Nanobody variants against the HTH-type transcriptional regulator YhjB

Target, YhjB from Alphaproteobacteria: MLDQVVESWHHPVELHPVMPKPVAGLTVSQERVALLTERQKDVMRMLADGLINKQIAHRLDISVATVKTHIAAAVRRMRAKNRIHAVAMLIRAEGGC

Starting nanobody, numbered sequentially along the chain: EVQLVESGGGVVQPGGSLRLSCAASGFTSSTNYWYWYRQAAGIERELIARILSPSFIYYVDSVKGRFTISRDNSENTMYLQMNSLRAEDTGLYYCAKWEVYVEPLRLTKIWGQGTLVTVSS

The predicted pose of the binder on its target:
Amino acid sequence: MLDQVVESWHHPVELHPVMPKPVAGLTVSQERVALLTERQKDVMRMLADGLINKQIAHRLDISVATVKTHIAAAVRRMRAKNRIHAVAMLIRAEGGC
Amino acid sequence: EVQLVESGGGVVQPGGSLRLSCAASGFTSSTNYWYWYRQAAGIERELIARILSPSFIYYVDSVKGRFTISRDNSENTMYLQMNSLRAEDTGLYYCAKWEVYVEPLRLTKIWGQGTLVTVSS
């Protein structure tokens, strides 16, 4: 029996041209992720891992309230529609597209 | 199509070691997030390790110091070295990886079939 868990996220998205150029340009996702602080990136990576706010707080030795603040600030800085959109942009940016 | 294939599971005595492998193929996007999960009987799948790069590795507390995750990009393969194995490490071990779709922008976590690890005393 296949025990497969698939998590699919659906967003209204901007059109992304297929740009297989290895030239010095950044993708939109890379540009937006570059606006984040290192702490904001750490928190967003843990969201991508599937950790809940309490687990993130424990890992970073900070409060759950502070984790929520970092997430809200990251979503705002990336100009993401919501935290799911922000996580998708982070995964894409850090995949080296 | 996209596939993850785990190997290296087996039966081992407490205190023993095993090395698991996860070979990836067919992925159309490059994502650097590779995961090991385990599932004991009657329990939900538990994330035990994630590698994004050699500098960004996560371990769950119960395996920290005993398990080592690594990746060989030239072989498109991830490894889990498991040392000092205990009875509670018994379970089905899965690798997982994100696949990115661009229209619409969507992430799907792709899972392997699992490799069984039994630590018997």
């Amino acid at each position: 029996m296949l025990d497969q868990v698939v998590e699919s996220w659906h967003h209204p998205v901007e059109l992304h041209p297929v740009m297989p150029k290895p030239v010095a340009g950044l993708t939109v996702s890379q540009e937006r992720v570059a606006l984040l602080t290192e702490r904001q990136k750490d928190v967003m990576r843990m969201l991508a891992d599937g950790l809940i706010n309490k687990q993130i707080a424990h890992r970073l030795d900070i409060s759950v309230a502070t984790v929520k603040t970092h997430i809200a600030a990251a979503v705002r800085r990336m100009r993401a529609k919501n935290r799911i959109h922000a996580v998708a942009m982070l995964i894409r940016a850090e995949g080296g597209c | 199509e996209v596939q993850l294939v785990e190997s290296g599971g087996g039966v081992v005595q407490p205190g023993g070691s095993l090395r698991l492998s996860c070979a990836a193929s067919g992925f159309t996007s490059s994502t650097n997030y590779w995961y090991w999960y385990r599932q004991a009987a009657g329990i939900e799948r538990e994330l035990i390790a994630r590698i994004l790069s050699p500098s960004f590795i996560y371990y769950v507390d119960s395996v920290k110091g005993r398990f080592t995750i690594s990746r060989d990009n030239s072989e498109n393969t991830m490894y889990l070295q498991m040392n000092s194995l205990r009875a509670e490490d018994t379970g089905l071990y899965y690798c997982a990886k994100w696949e990115v779709y661009v229209e619409p922008l969507r992430l799907t976590k792709i899972w392997g079939q699992g490799t069984l690890v039994t630590v018997s005393s």

Every structure and binding effect described here is computed, not measured.

Step 1 changes the binder's leucine 107 to tryptophan. Predicted outcome: far looser binding than the parent sequence, meaning the best design so far. In CDR3, Leu107 rests against target Val87, Ala88 and Ile91, a nonpolar patch on a helix. With tryptophan, no reliable binding position emerges, perhaps because the large ring cannot fit there. Leucine stays.

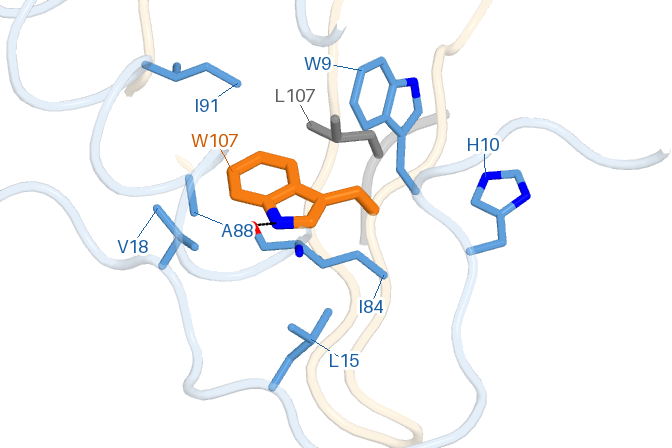
Leucine 107 to tryptophan near target Ile84, Ala88 and Ile91, with the old side chain gray, the new one orange and target residues blue. The close-ups each come from a single predicted structure, whose polar contacts are dashed; some don't hold up in repeat predictions, and the text doesn't count them.

In step 2, the glutamate 103 to alanine variant is predicted to bind about as strongly as the parent sequence. Glu103 in CDR3 only grazes target Leu15 and His16, and alanine makes no lasting contact, suggesting that this side chain contributes little. Elsewhere, binder Asp61 gains a salt bridge to target Arg59, while binder Thr31 leaves target Ile91. The mutation is not kept.

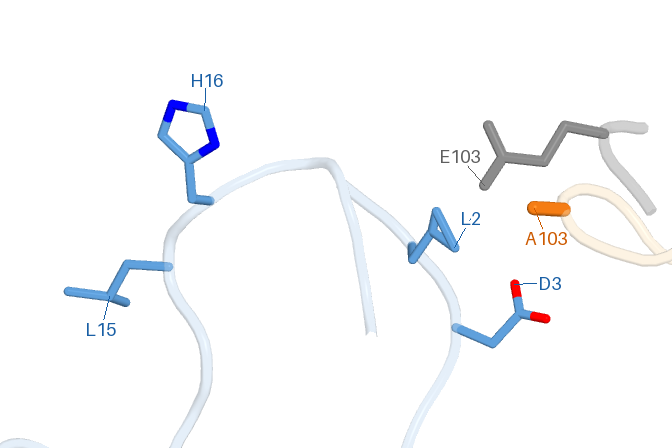
Glutamate 103 to alanine, with target Leu2, Asp3, Leu15 and His16.

When step 3 introduces threonine 108 to isoleucine, predicted binding holds roughly steady. Thr108 in CDR3 touches target Val6, whereas isoleucine finds no stable partner, and binder Leu107 loses contact with target Ala88. These losses appear to cost little. The parent sequence is unchanged.

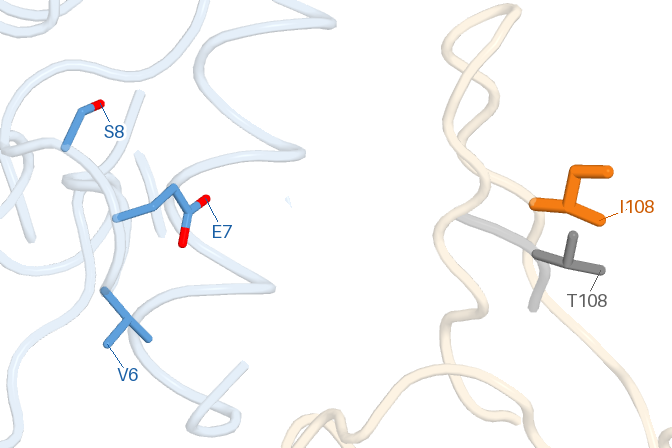
Threonine 108 to isoleucine, with target Val6, Glu7 and Ser8.

In step 4, the threonine 31 to isoleucine variant is predicted to perform far worse against the target than the parent sequence. Thr31 in CDR1 lies against target Ile91, so a more hydrophobic residue might seem suitable, yet the variant cannot be placed with confidence. The extra bulk or the missing hydroxyl may disturb the loop. Threonine stays.

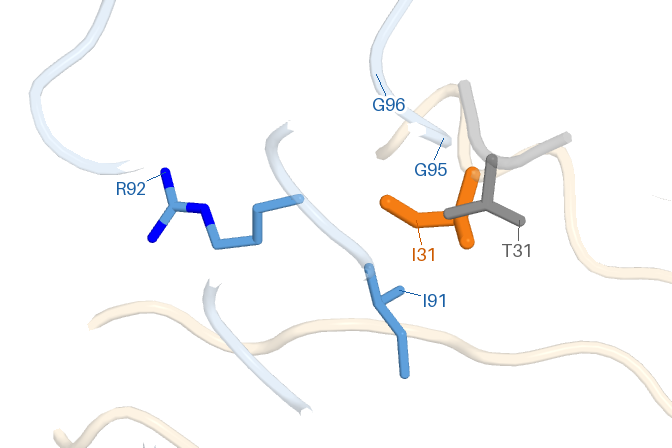
Threonine 31 to isoleucine, with target Ile91, Arg92, Gly95 and Gly96.

Step 5, leucine 52 to aspartate, makes predicted binding weaker. Leu52 in CDR2 sits against target Glu94, and the variant has no dependable pose. Aspartate removes nonpolar surface and would put a negative charge beside another, either of which could account for the decline. The mutation is dropped.

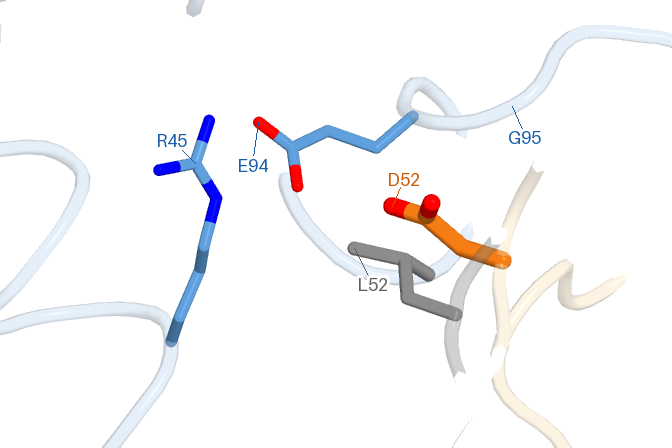
Leucine 52 to aspartate, with target Arg45, Glu94 and Gly95.

Step 6 changes valine 102 to leucine. Predicted outcome: tighter binding than the parent sequence. Val102 in CDR3 reaches only target Arg92, while leucine also covers Ala88 and Met89 on the same helix. The pose adjusts, with binder Val100 gaining target Ala88 and binder Leu107 giving up target Ile91. The longer side chain probably buries more of this nonpolar surface. Leu102 joins the parent sequence.

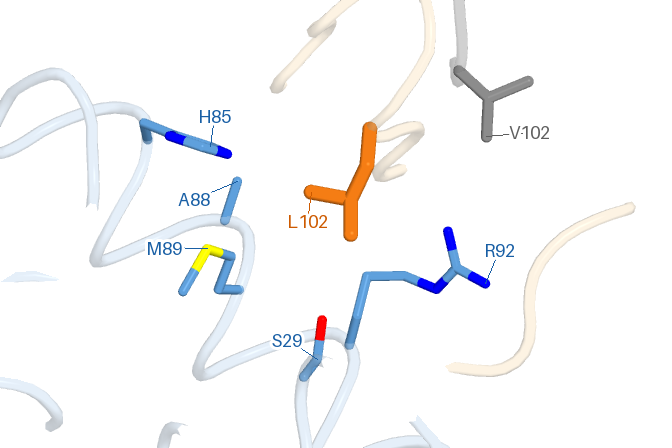
Valine 102 to leucine, with target His85, Ala88, Met89 and Arg92.

In step 7, the variant combining tyrosine 35 to phenylalanine and leucine 102 to aspartate has a weaker predicted hold on the target than the parent sequence. In CDR1, Phe35 still touches target Asp49 but lacks the hydroxyl for tyrosine's hydrogen bonds to that residue and the target's Ala48 backbone. Binder Asp102 forms a salt bridge with target Arg92 but gives up leucine's packing. The binder moves, and its Tyr33 switches its hydrogen bonding from target Glu94 to Asp49 and the Arg45 backbone. Either mutation could be responsible, and neither is kept.

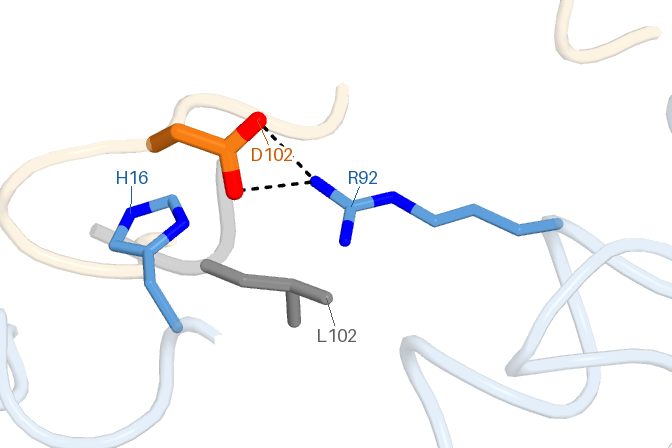
Leucine 102 to aspartate, with target His16 and Arg92 and the old binder overlaid on the new pose.

When step 8 introduces tyrosine 33 to glutamate, predicted binding declines sharply. Tyr33 in CDR1 contacts target Ala48 and Ile91 and hydrogen-bonds to target Glu94. The variant settles into no trustworthy arrangement. A carboxylate is plausibly a poor match for both the nonpolar neighbors and the acidic one. Tyrosine stays.

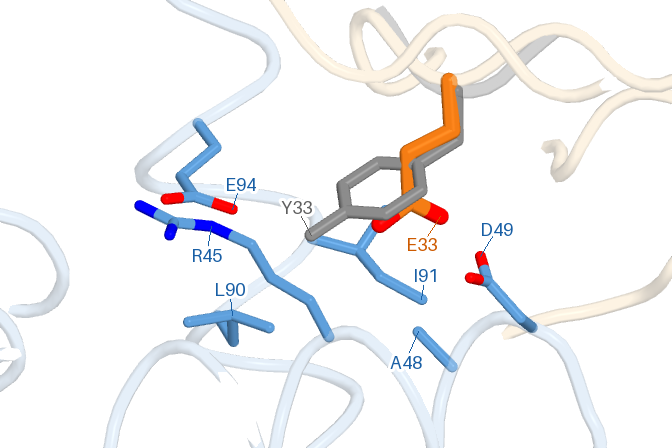
Tyrosine 33 to glutamate, overlaid on the earlier design's pose, with target Ala48, Asp49, Ile91 and Glu94.

In step 9, the variant with asparagine 32 to lysine and tryptophan 98 to leucine performs far worse in the prediction than the parent sequence. In CDR1, Lys32 still meets target Gly95 but loses asparagine's packing on target Glu94 and the hydrogen bond to its backbone. In CDR3, Leu98 touches target Ala48 and Ile91 but cannot replace tryptophan's hydrogen bond to the Ala48 backbone. As the binder moves, its Leu102 leaves target Ala88 and Met89, although its Lys109 bonds to the backbone of target Asp49. The effects cannot be separated, and both mutations are dropped.

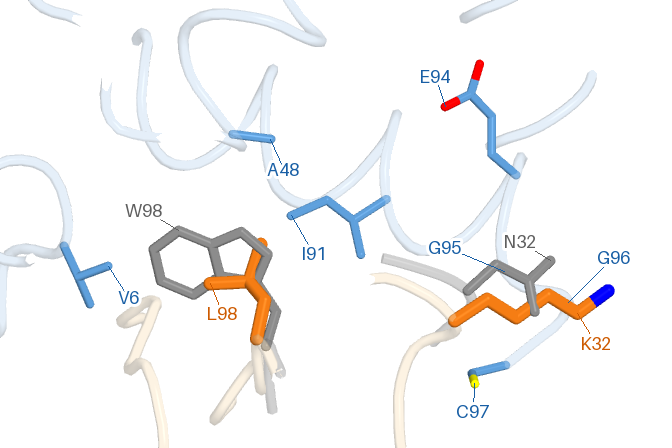
Tryptophan 98 to leucine and asparagine 32 to lysine, with target Ala48, Ile91, Glu94 and Gly95.

Step 10, tryptophan 98 to tyrosine, makes predicted binding much weaker. Like tryptophan, tyrosine hydrogen-bonds to the backbone of target Ala48 and leans on target Ile91, so the contacts do not explain the loss. The pose does change, hinting that tryptophan's particular shape helps seat the binder. Tryptophan stays.

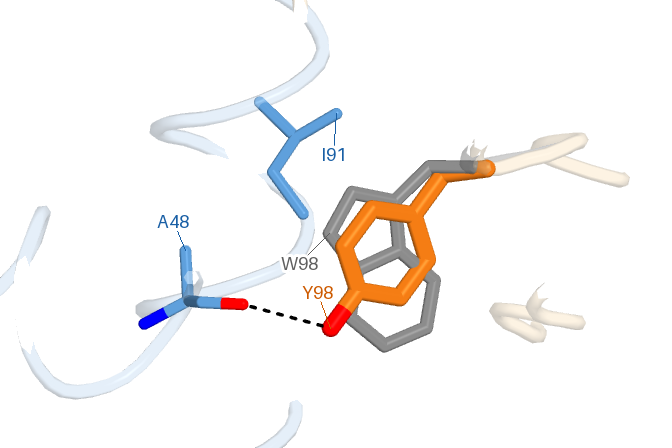
Tryptophan 98 to tyrosine, with target Ala48 and Ile91 and the old binder overlaid on the new pose.

Step 11 changes tyrosine 33 to proline. Predicted outcome: far looser binding than the parent sequence. Proline keeps contact with target Ile91 but loses Ala48 and the hydrogen bond to Glu94. The binder repositions and picks up other contacts, while its Thr31 leaves target Ile91 and its Asn32 leaves target Glu94. Besides removing the aromatic ring, proline may distort CDR1 by constraining its backbone. The mutation is dropped.

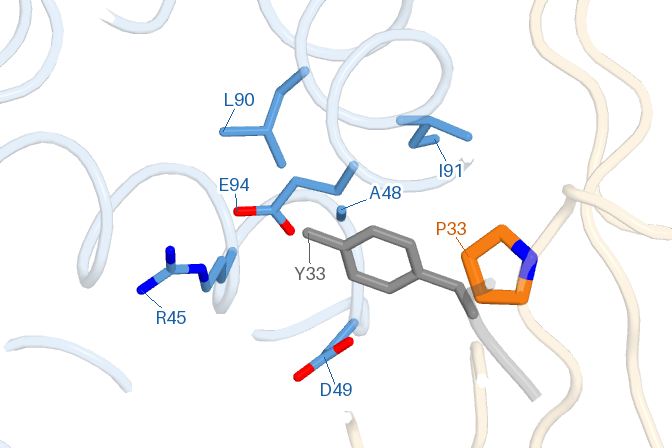
Tyrosine 33 to proline, with target Ala48, Asp49, Ile91 and Glu94.

In step 12, the variant combining phenylalanine 56 to histidine and lysine 109 to leucine has a stronger predicted hold on the target than the parent sequence. In CDR2, His56 preserves phenylalanine's packing against target Arg45 and adds a hydrogen bond to it. In CDR3, Leu109 gives up lysine's salt bridge to target Asp3 and has no persistent contact. In the altered pose, binder Leu52 also reaches target Arg45. The polar ring is a plausible source of the gain, but neither mutation is tested alone. Both are carried forward.

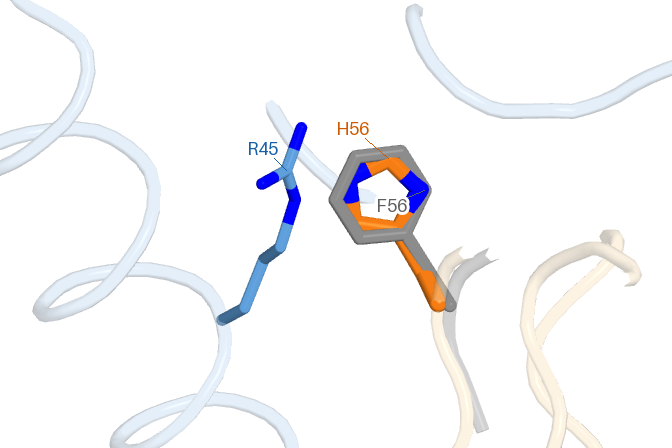
Phenylalanine 56 to histidine, with target Arg45.

When step 13 introduces leucine 52 to isoleucine, predicted binding improves. Both side chains lie against target Arg45 and Glu94, but binder Tyr33 now packs against Glu94 as well as hydrogen-bonding to it. Branching closer to the backbone may let these residues fit together more snugly, while keeping the nonpolar character that aspartate lacks. Ile52 joins the parent sequence.

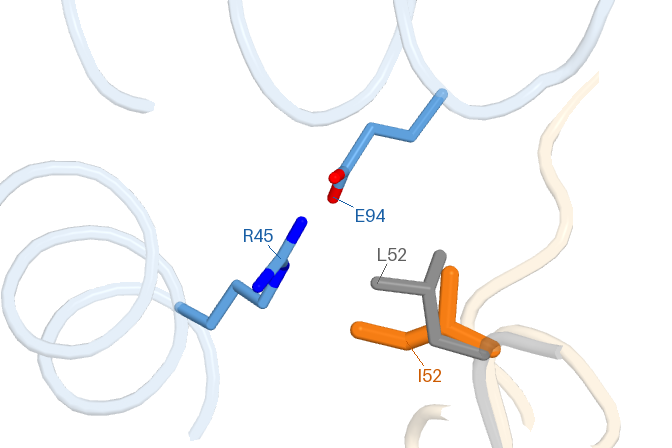
Leucine 52 to isoleucine, with target Arg45 and Glu94 and the old binder overlaid on the new pose.

In step 14, the tyrosine 33 to methionine variant is predicted to perform far worse against the target than the parent sequence. Methionine retains the contacts with target Ala48 and Ile91 but neither touches nor hydrogen-bonds to Glu94. Taken with glutamate and proline, this suggests that the site needs a ring and a polar tip together. Tyrosine stays.

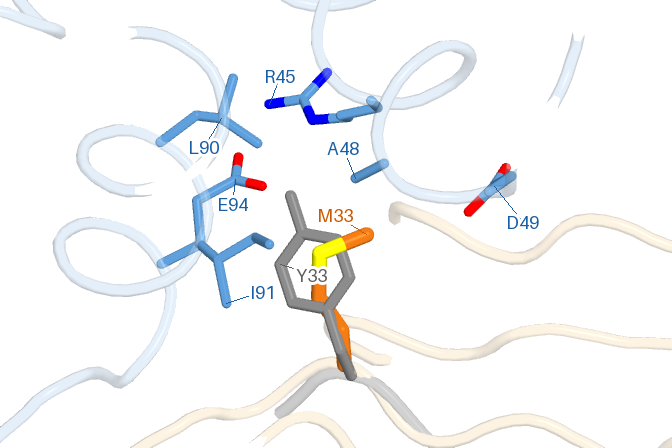
Tyrosine 33 to methionine, with target Ala48, Asp49, Ile91 and Glu94.

Step 15, asparagine 32 to isoleucine, makes little difference to predicted binding. Isoleucine loses the hydrogen bond to the backbone of target Glu94 but still rests against Glu94 and Gly95. That bond may be dispensable, or nonpolar packing may make up for it. The parent sequence keeps asparagine.

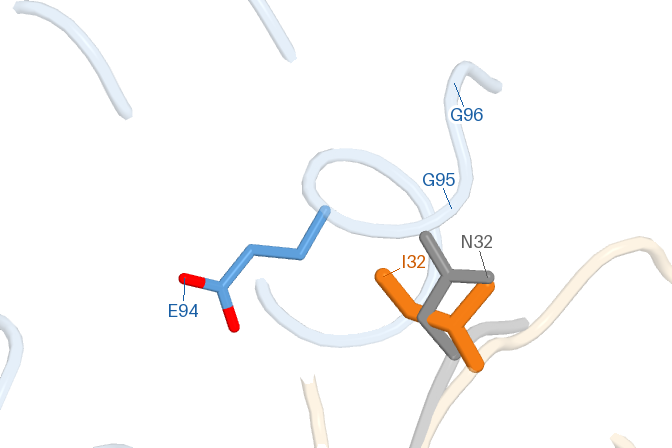
Asparagine 32 to isoleucine, with target Glu94, Gly95 and Gly96.

Step 16 changes asparagine 32 to tyrosine and tyrosine 58 to glutamine. Predicted outcome: far looser binding than the parent sequence. Binder Tyr32 touches target Gly95 and bonds to it backbone to backbone, but loses Glu94. In CDR2, Gln58 keeps neither tyrosine's packing nor its hydrogen bond with target Arg59. The binder shifts, costing its Ser30 a hydrogen bond to target Gly95 and reducing packing by its Thr31 and Tyr33. Crowding in CDR1 and release of Arg59 could each contribute. Both mutations are dropped.

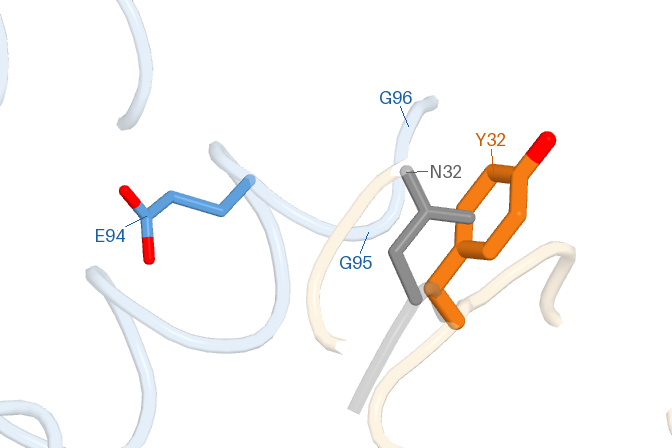
Asparagine 32 to tyrosine, with target Glu94, Gly95 and Gly96.

In step 17, the tyrosine 35 to tryptophan variant is predicted to bind much more weakly than the parent sequence. Tryptophan still hydrogen-bonds to target Asp49 but loses the packing there and the bond to the target's Ala48 backbone. Binder Ser30 and Asn32 lose their original hydrogen bonds, and new contacts from binder Asn32 and Leu47 apparently do not compensate. The larger ring may push CDR1 out of place. Tyrosine stays.

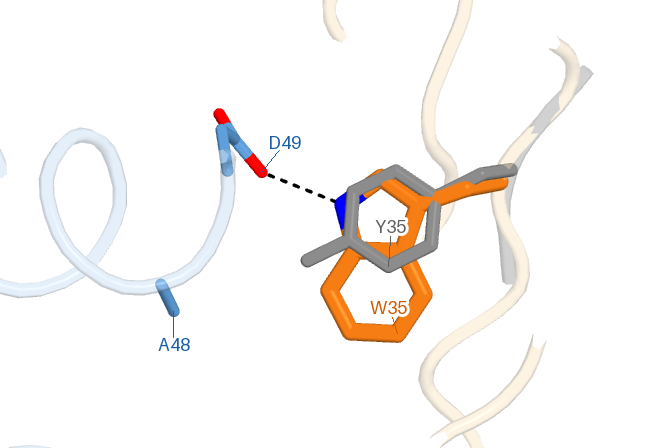
Tyrosine 35 to tryptophan, with target Ala48 and Asp49.

The best design of the series is the one from step 13, carrying valine 102 to leucine, phenylalanine 56 to histidine, lysine 109 to leucine and leucine 52 to isoleucine. It is predicted to bind far better than the starting nanobody, and its interface is modelled with confidence.

Final sequence: EVQLVESGGGVVQPGGSLRLSCAASGFTSSTNYWYWYRQAAGIERELIARIISPSHIYYVDSVKGRFTISRDNSENTMYLQMNSLRAEDTGLYYCAKWEVYLEPLRLTLIWGQGTLVTVSS

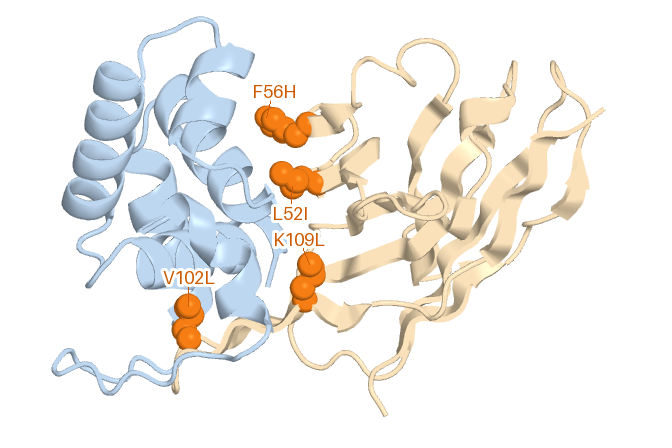
The whole final complex, with the target pale blue, the binder pale orange and side chains that differ from the start as orange spheres.

Against this target, the predictions favor closely fitted nonpolar side chains along its helix from His85 to Arg92. The binder's Val100, Leu102, Leu105 and Leu107 cover that surface, with leucine preferred over valine at 102 and a small threonine at 31. Around target Ala48, Asp49 and Glu94, they favor aromatic residues that both pack and hydrogen-bond, specifically binder Tyr33, Tyr35 and Trp98. Binder position 32 accepts asparagine or isoleucine, both of which stay in contact with target Glu94.

In CDR2, the predictions favor isoleucine at 52, against target Arg45 and Glu94. Polar rings at binder 56 and 58 appear to suit target Arg45 and Arg59, though that evidence comes only from paired mutations, and the salt bridge from binder Arg50 to target Asp49 is untested. The peripheral binder positions 103 and 108 show little response to the mutations tried. The changes to avoid in the binder are acidic residues at 33 or 52, bulkier ones at 31, 35 or 107, and replacements for Tyr33 or Trp98, even those that preserve much of the packing.